# Learning what a TPR protein's surface wants from a small helical binder

The target is a TPR repeat-containing protein from Nitrososphaerota, possibly one domain of it. TPR repeats are pairs of helices that often serve as docking surfaces for other proteins. Every structure and every binding effect described here is computed; nothing has been measured.

Target sequence: MSLQDFDALIDRMKLAFEYADNLGQYVEAAKVLYQMNDQLPDDLQLTFEELDDPEDAKSFVKKYYVELKSAIVSYRQKLMNF

Starting design sequence: MSDEEEDRLIAKILKALFSILVRLKKLKSASEDPEDRELIESAKSLVERAYDSVKRYVERLERRREEQQQ

The two are predicted to dock like this:
């Protein structure tokens, strides 16, 4: 996965989260976070708990958005050979 | 069916499909046999297509609702 691919996924994640307004949109935001995590190297992947109730989707997204963004930033830094 | 009832049902369907994808990933991670892993990945692909079909339905539904509000 290229650095441009990570940037595109980060943008997609931000749009999905920032503009989500209903339960289905928050479930979609959760799925986008899951897709991004799945594309990280195994040693950087977060372990996602299952979303039990769509009513919990907003909290689910808030929890994993911060953690996942931090993991992605770290991985991008490694790819840049710093 | 009201818009609110429909939205709740859609959210439940999307969540159910998402939950299946999470479980298929866990099952694949626990599997070492290449043939088993291929079957699990095939099942995951089918579920992804179902999820995407529901999303397209939602996009059409939202477009119709916006047209009705103009």
């Amino acid at each position: 996965m290229s650095l441009q691919d990570f940037d595109a996924l980060i943008d997609r994640m931000k749009l999905a989260f920032e503009y989500a307004d209903n339960l289905g949109q928050y479930v979609e935001a959760a799925k986008v976070l899951y897709q991004m995590n799945d594309q990280l190297p195994d040693d950087l992947q977060l372990t996602f708990e299952e979303l039990d109730d769509p009513e919990d989707a907003k909290s689910f997204v808030k929890k994993y958005y911060v953690e996942l963004k931090s993991a992605i930033v770290s991985y991008r830094q490694k790819l840049m050979n710093f | 069916m009201s818009d609110e009832e429909e939205d709740r049902l859609i959210a439940k369907i999307l969540k159910a499909l998402f939950s299946i994808l999470v479980r298929l990933k866990k099952l694949k991670s626990a599997s070492e046999d290449p043939e088993d892993r291929e079957l699990i990945e095939s099942a995951k692909s089918l579920v992804e297509r179902a999820y995407d079909s529901v999303k397209r339905y939602v996009e059409r539904l939202e477009r119709r609702r916006e047209e009705q509000q103009q």

The starting design is a 70-residue minibinder that docks mainly through its helix 1. Near one end, the binder's A11 and K12 touch the target's P54, and A11 also meets L23. L14 rests on G24. K15 lies along V27, L51, D52 and P54. In the middle, F18 sits against A30, K31, Y34 and L51. Further along, V22 touches Y34 and E50, R23 pairs with E50, and K25 pairs with D38. Helix 2 adds E48 and Y51 near the target's K31, and K55 beside E28.

This design is the current lead at the outset. Each mutant is compared with the current lead and replaces it only if its predicted binding is stronger. Most mutants carry two changes, so the effect of either one alone usually stays open.

## L14->Y + L21->M

What happens when two helix 1 leucines change, L14 to tyrosine and L21 to methionine?

Prediction: binding is much weaker, so the starting design remains the current lead. L14 rests on the target's G24, and L21 only grazes K31. With both changes, the model finds no reliable placement for the binder. Tyrosine's extra bulk against G24 may be part of the reason, but the two changes are not separated.

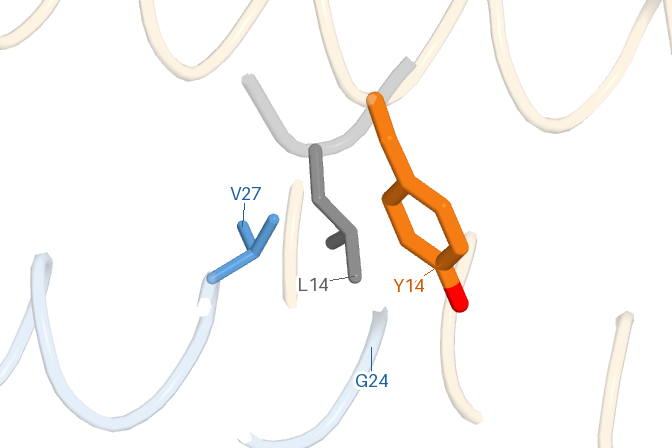
L14->Y near the target's G24 and V27, with the old side chain in gray, the new one in orange and target residues in blue. Only one of the repeated predictions is pictured each time, with dashes for its possible hydrogen bonds; a bond that most other predictions lack is treated as absent in the text.

## L14->S + K55->L

What if L14 becomes serine instead, while K55 on helix 2 becomes leucine?

Prediction: the mutant is expected to be a far weaker binder, and the lead is unchanged. Serine is smaller and more polar than the leucine that sits on G24. Leucine at 55 cannot keep the lysine's salt bridge with the target's E28. Again no dependable docking emerges, and losing that charge pair is one plausible cause.

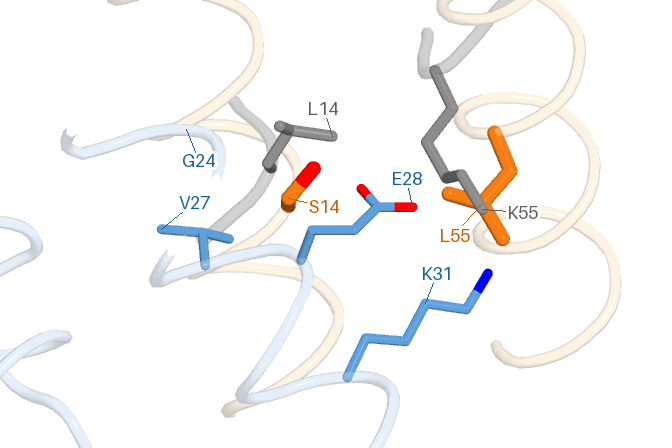
K55->L and L14->S, with the target's G24, V27, E28 and K31.

## R23->L + K55->L

How does the design fare when two positive side chains, R23 on helix 1 and K55 on helix 2, both become leucine?

Prediction: the two changes together are predicted to diminish binding greatly, and the lead stays put. R23 pairs with the target's E50 and K55 with E28. Leucine has no charge to offer either one, which probably matters here. The modelled complex loses its definite arrangement.

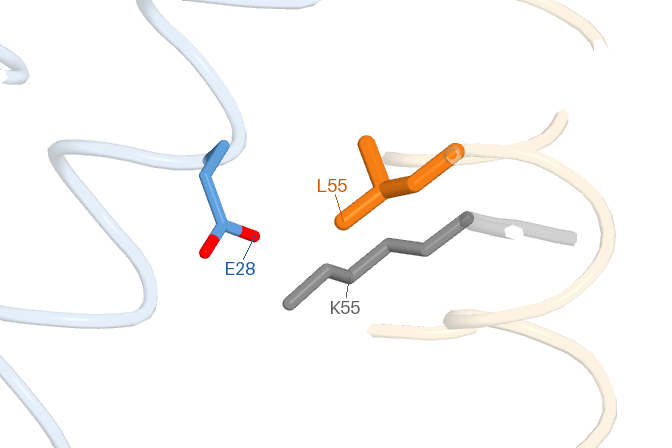
K55->L beside the target's E28.

## L21->N + K25->V

Can helix 1 take asparagine at L21 together with valine at K25?

Prediction: affinity is expected to be sharply reduced, and the current lead holds. K25 makes a salt bridge with the target's D38 and an H-bond to Q45, while L21 has only a slight contact with K31. Valine can make neither of K25's polar contacts, a likely handicap. The model cannot place this mutant with confidence.

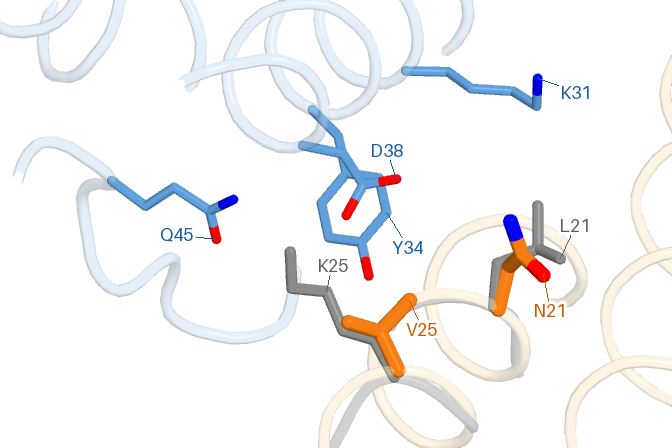
K25->V and L21->N laid onto the earlier design's pose, with the target's K31, Y34, D38 and Q45.

## F18->L + K25->E

What if F18, midway along helix 1, becomes leucine and K25 becomes glutamate?

Prediction: the effect is strongly negative, and the lead does not change. F18 touches the target's A30, K31, Y34 and L51, and K25 pairs with D38. Glutamate would set a negative charge near that negative aspartate, so repulsion is a reasonable inference. The smaller leucine may also contribute. No trustworthy bound structure results.

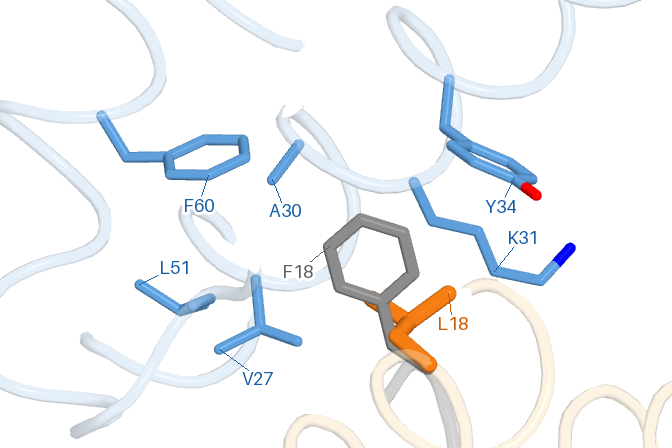
F18->L laid onto the earlier design's pose, with the target's V27, A30, K31, Y34, L51 and F60.

## K15->M + Y51->F

What follows when K15 on helix 1 becomes methionine and Y51 on helix 2 becomes phenylalanine?

Prediction: binding is much stronger, and this mutant becomes the current lead. M15 keeps the lysine's contacts with the target's V27, L51, D52 and P54 and adds D53, though the H-bond to the backbone of D52 is gone. F51 gives up the tyrosine's H-bond to E28 but rests against both E28 and K31. Elsewhere, L21 now touches K31 and R23 gains a salt bridge with the target's D52. An uncharged side chain may settle more easily against V27 and P54, but the pair shares the credit.

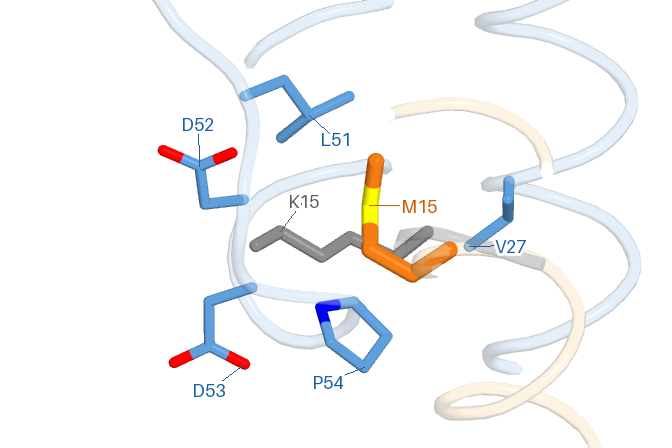
K15->M with the target's V27, L51, D52, D53 and P54.

## M15->S + R56->E

Starting from the new lead, what if M15 becomes serine and R56 on helix 2 becomes glutamate?

Prediction: the pair is predicted to boost binding, a plain gain, and it is carried forward as the current lead. S15 touches less than methionine did, keeping V27 and P54, but its side chain makes an H-bond to the backbone of the target's L51. F18 now reaches F60, S19 touches E50, and the backbone of L21 H-bonds to Y34. K25 no longer rests on D38, though their salt bridge remains. Position 56 has no steady target contact before or after. Serine's small, polar side chain probably suits this spot, though R56->E is not ruled out as a contributor.

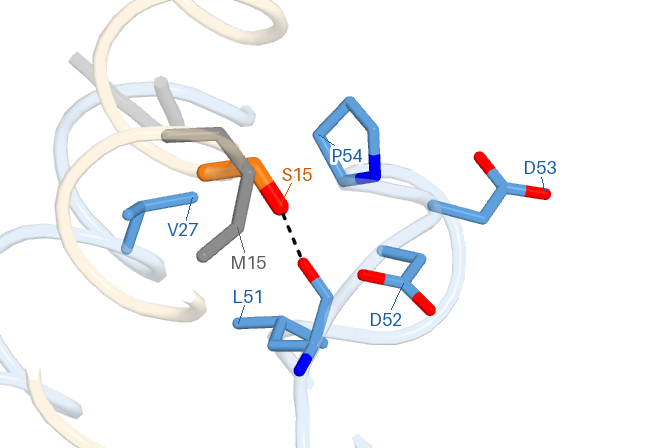
M15->S with the target's V27, L51, D52, D53 and P54.

## S15->R + R23->Q

Does the current lead gain or lose when S15 becomes arginine and R23 becomes glutamine?

Prediction: binding is far weaker, and the lead is kept. R15 does form a salt bridge with the target's D53 and holds the H-bond to the backbone of L51, but Q23 drops the arginine's salt bridges with E50 and D52. The binder also shifts: A11 leaves L23, K12 leaves P54 and L14 leaves G24. A large charged side chain at 15 may not fit the earlier placement, so the new salt bridge doesn't make up for the losses.

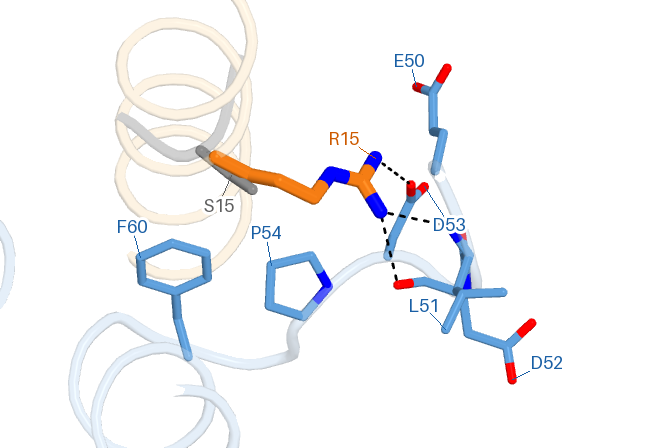
S15->R, with the old binder laid onto the new pose, near the target's E50, L51, D52, D53, P54 and F60.

## A11->I + V22->E

What if helix 1 receives isoleucine at A11 and glutamate at V22?

Prediction: the mutant is expected to be a much weaker binder, and the lead stands. A11 touches the target's L23 and P54, while V22 sits among Y34, F48, E49 and E50. Glutamate there would face two target glutamates, so like-charge repulsion is a likely problem. The computed docking becomes unreliable.

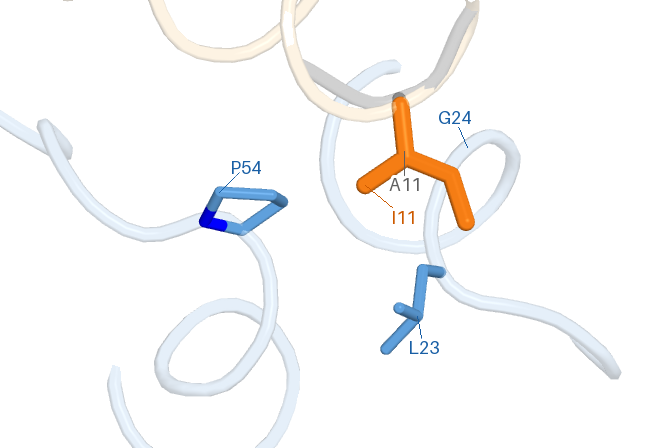
A11->I laid onto the earlier design's pose, with the target's L23, G24 and P54.

## L21->R + F51->E

What does charge do at two largely hydrophobic positions, with L21 becoming arginine and F51 becoming glutamate?

Prediction: the two changes are predicted to reduce affinity severely, and the lead remains. L21 touches the target's K31 and Y34, and F51 touches V27, E28 and K31. Arginine brings a positive charge near K31 and glutamate a negative one near E28, so both may meet repulsion. No consistent interface is modelled.

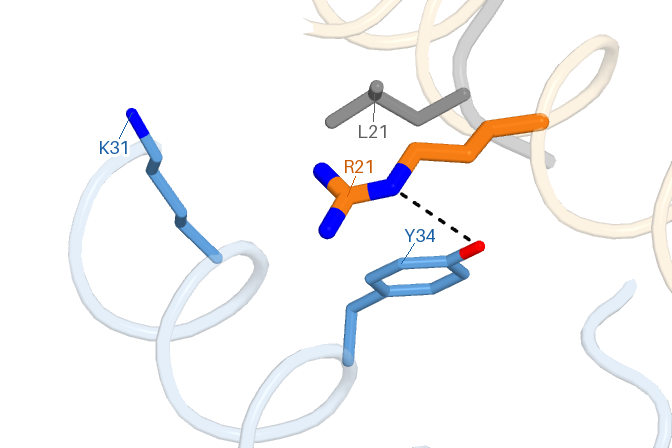
L21->R with the target's K31 and Y34.

## L14->K + D52->N

How does the lead respond to lysine at L14 and asparagine at the binder's own D52, on helix 2?

Prediction: the effect is heavily negative, so the lead is unchanged. L14 now rests on the target's G24 and V27, and the binder's D52 pairs with K31. Asparagine is neutral and cannot keep that salt bridge, while lysine puts a charge where a hydrophobic side chain sat. Either could explain why the binder loses a clear position.

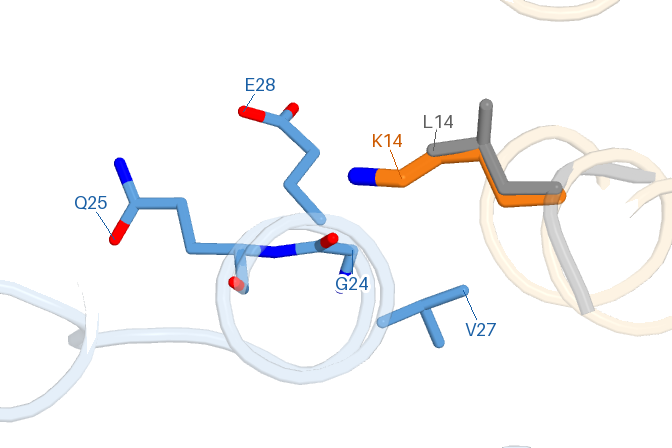
L14->K laid onto the earlier design's pose, with the target's G24, Q25, V27 and E28.

## S15->E + E48->Y

What if S15 takes a negative charge as glutamate, while E48 on helix 2 gives one up to become tyrosine?

Prediction: binding is weaker by a large margin, and the lead carries on. S15 touches the target's V27 and P54 and H-bonds to the backbone of L51; E48 makes only light contact with K31 and Y34. A charged side chain against V27 and P54 is probably unfavorable. The model doesn't commit to a bound arrangement.

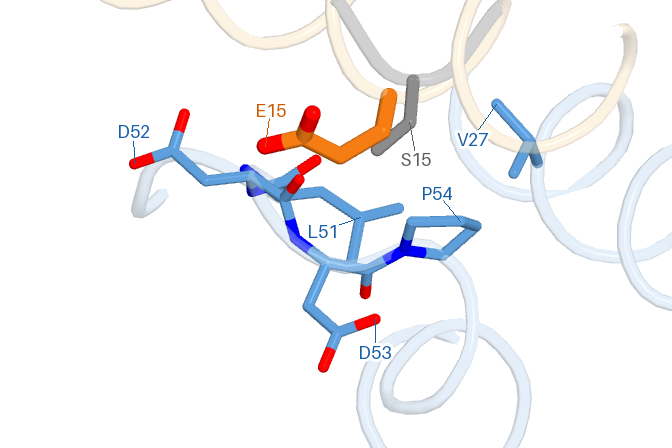
S15->E laid onto the earlier design's pose, with the target's V27, L51, D52, D53 and P54.

## F18->L + F51->M

Can aliphatic side chains stand in for both aromatic ones, with F18 becoming leucine and F51 methionine?

Prediction: affinity is expected to drop greatly, and the lead is retained. L18 still touches the target's A30, K31 and Y34 but loses F48, L51 and F60. M51 keeps K31 and loses V27 and E28. S19 also loses its contact with E50 and its H-bond to the backbone of L51, and L21 loses K31. Leucine is smaller than phenylalanine and has no ring, which likely explains its shorter reach.

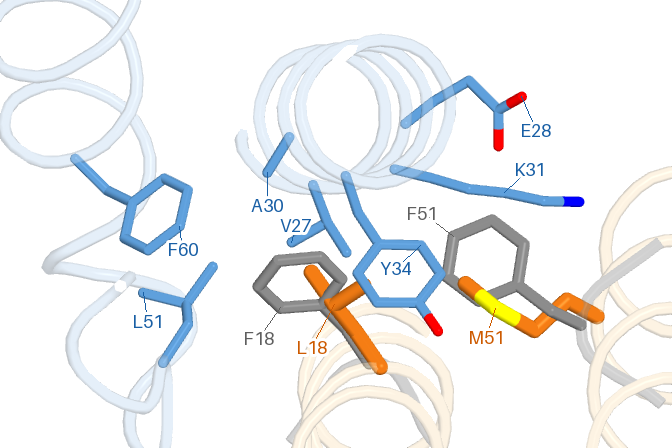
F18->L and F51->M with the target's V27, E28, A30, K31, Y34, L51 and F60.

## K26->F + K44->I

What if two lysines, K26 on helix 1 and K44 on helix 2, give way to phenylalanine and isoleucine?

Prediction: the mutant is expected to be a weaker binder, a plain loss though not among the largest, and the lead stays. K26 pairs with the target's E50; K44 pairs with D38 and H-bonds to Y34. Neither replacement finds a steady target contact, and the binder docks differently. The loss of two positive charges facing acidic residues is the likeliest reason.

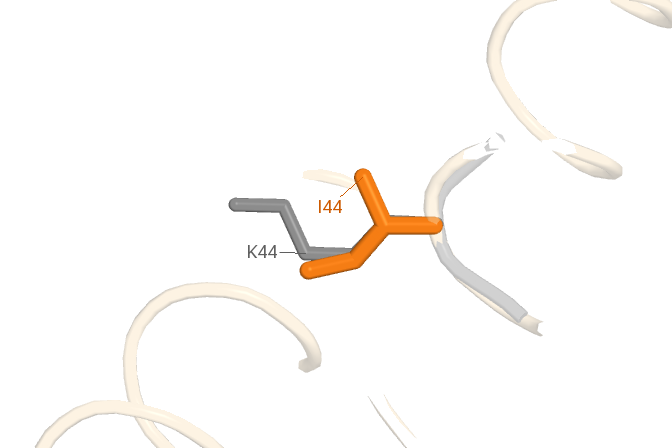
K44->I, with the old binder laid onto the new pose and no target residue close enough to be drawn.

## A11->P + E48->M

What happens with proline at A11 and methionine at E48?

Prediction: binding is about the same, so the current lead is not replaced. P11 keeps A11's contacts with the target's L23 and P54. M48 rests more fully on K31 and Y34 and adds Q35, and K55 regains a salt bridge with E28. Against that, S15 loses V27, S19 loses its H-bond to the target's D52, and L21 loses K31. The gains and losses seem to offset each other.

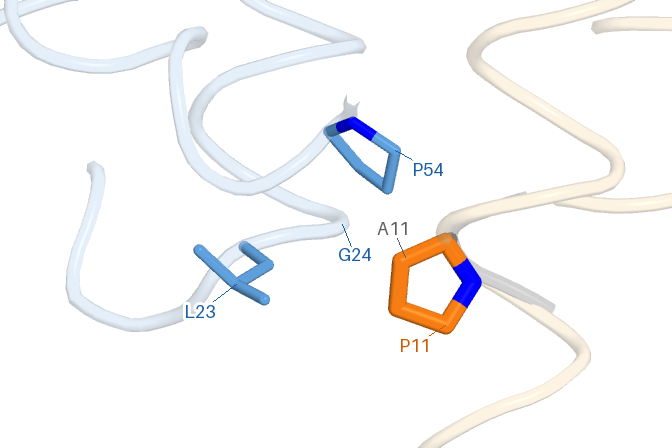
A11->P with the target's L23, G24 and P54.

## S15->K + K26->I

Does lysine work at S15 when K26 becomes isoleucine?

Prediction: the effect is strongly negative, and the lead survives. K15 pairs with the target's D53 and keeps the H-bond to the backbone of L51, while I26 loses the salt bridge with E50. The binder shifts, giving up A11 on L23, K12 on P54 and L14 on G24. K25 gains D42 and Q45, yet this is not enough. As with arginine, a long charged side chain at 15 may disturb the fit.

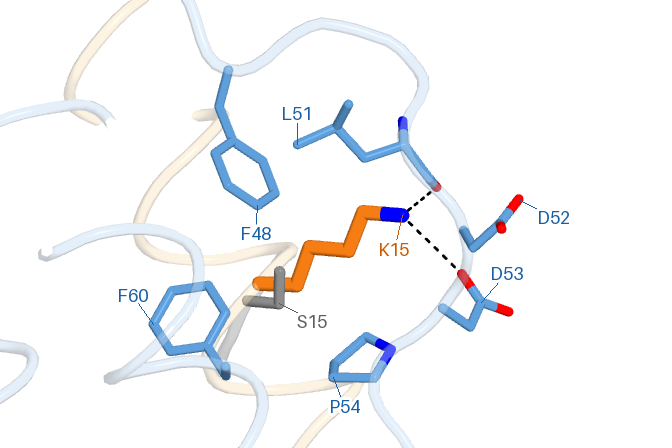
S15->K, with the old binder laid onto the new pose, near the target's F48, L51, D52, D53, P54 and F60.

## S19->N + L21->W

Is there room on helix 1 for asparagine at S19 and tryptophan at L21?

Prediction: the pair is predicted to diminish binding greatly, and the lead is unchanged. S19 touches the target's E50 and H-bonds to D52 and to the backbone of L51; L21 touches K31 and Y34. Both replacements are larger, so crowding is a fair guess. The model gives no firm placement to check it against.

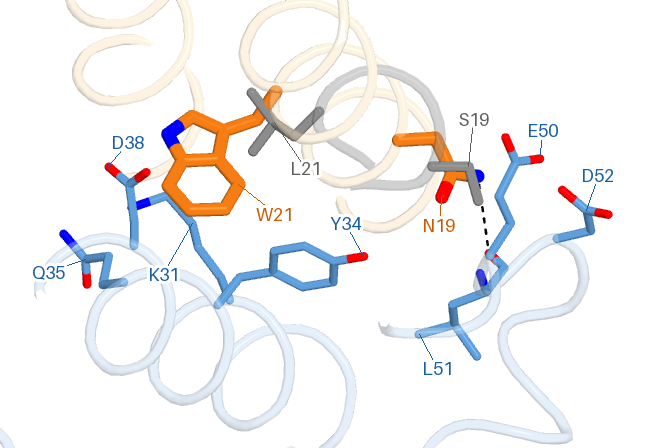
L21->W and S19->N with the target's K31, Y34, Q35, D38, E50, L51 and D52.

## F18->Y + K44->T

What does tyrosine do at F18 when K44 also becomes threonine?

Prediction: binding is much weaker, and the current lead is kept. Y18 loses all of F18's contacts and only skims the target's Q35. T44 loses the H-bond to Y34 and the salt bridge with D38. S19, L21 and V22 each lose a contact too. Tyrosine's polar hydroxyl may be unwelcome among residues such as L51 and F60, although K44->T may share the blame.

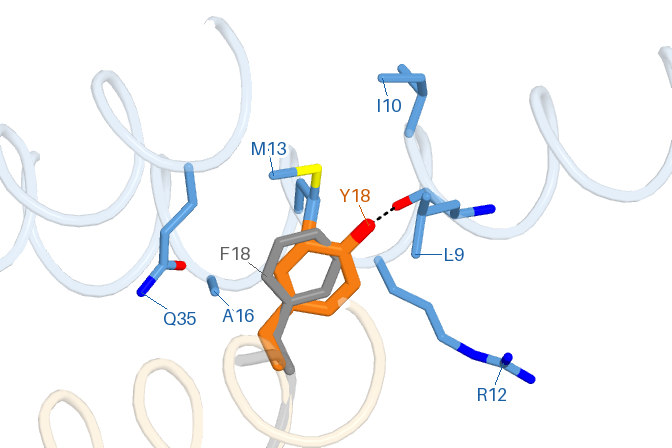
F18->Y, with the old binder laid onto the new pose, near the target's L9, I10, R12, M13, A16 and Q35.

## The final design

The overall best is the lead that first carried S15 and E56. It differs from the starting design by K15->S, Y51->F and R56->E, and its predicted binding is far stronger.

Final design sequence: MSDEEEDRLIAKILSALFSILVRLKKLKSASEDPEDRELIESAKSLVERAFDSVKEYVERLERRREEQQQ

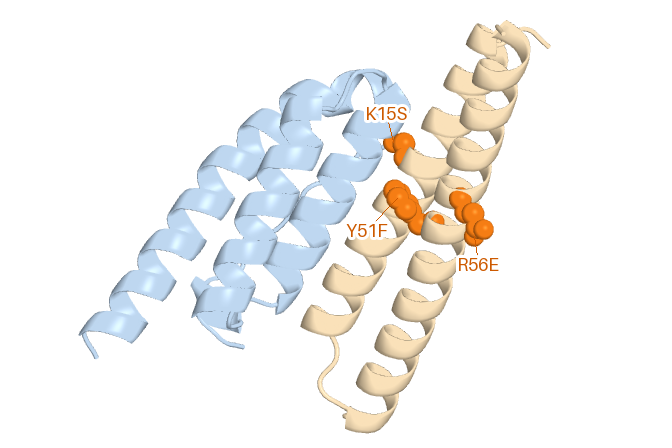
The whole final complex, with the target in pale blue, the binder in pale orange and the side chains that differ from the start as orange spheres.

## What this target wants from a binder

The predictions favor a hydrophobic strip on helix 1, flanked by positive charges. F18 is its center, among the target's A30, K31, Y34, F48, L51 and F60; leucine and tyrosine both appear in much weaker mutants. Leucine is favored at 14, beside G24 and V27, and at 21, beside K31 and Y34, since every replacement tried there belongs to a failing pair.

Position 15, near V27, L51 and P54, favors an uncharged side chain. Methionine and then serine arrive with gains, while arginine, lysine and glutamate all come with large losses. At position 51, phenylalanine is part of a gain, and glutamate and methionine are part of losses.

The target's acidic residues favor positive partners: R23 and K26 for E50, and K25 and K44 for D38. Removing these charges coincides with weaker predicted binding each time. The binder's D52 plays the opposite role, facing K31. Position 11 seems to accept proline, while isoleucine appears only in a losing pair.

What the predictions advise against is negative charge near E49, E50 or D38, charge at position 15, and trading away the aromatic ring at 18. Because almost every result comes from paired changes, these are patterns to test one change at a time, not settled rules.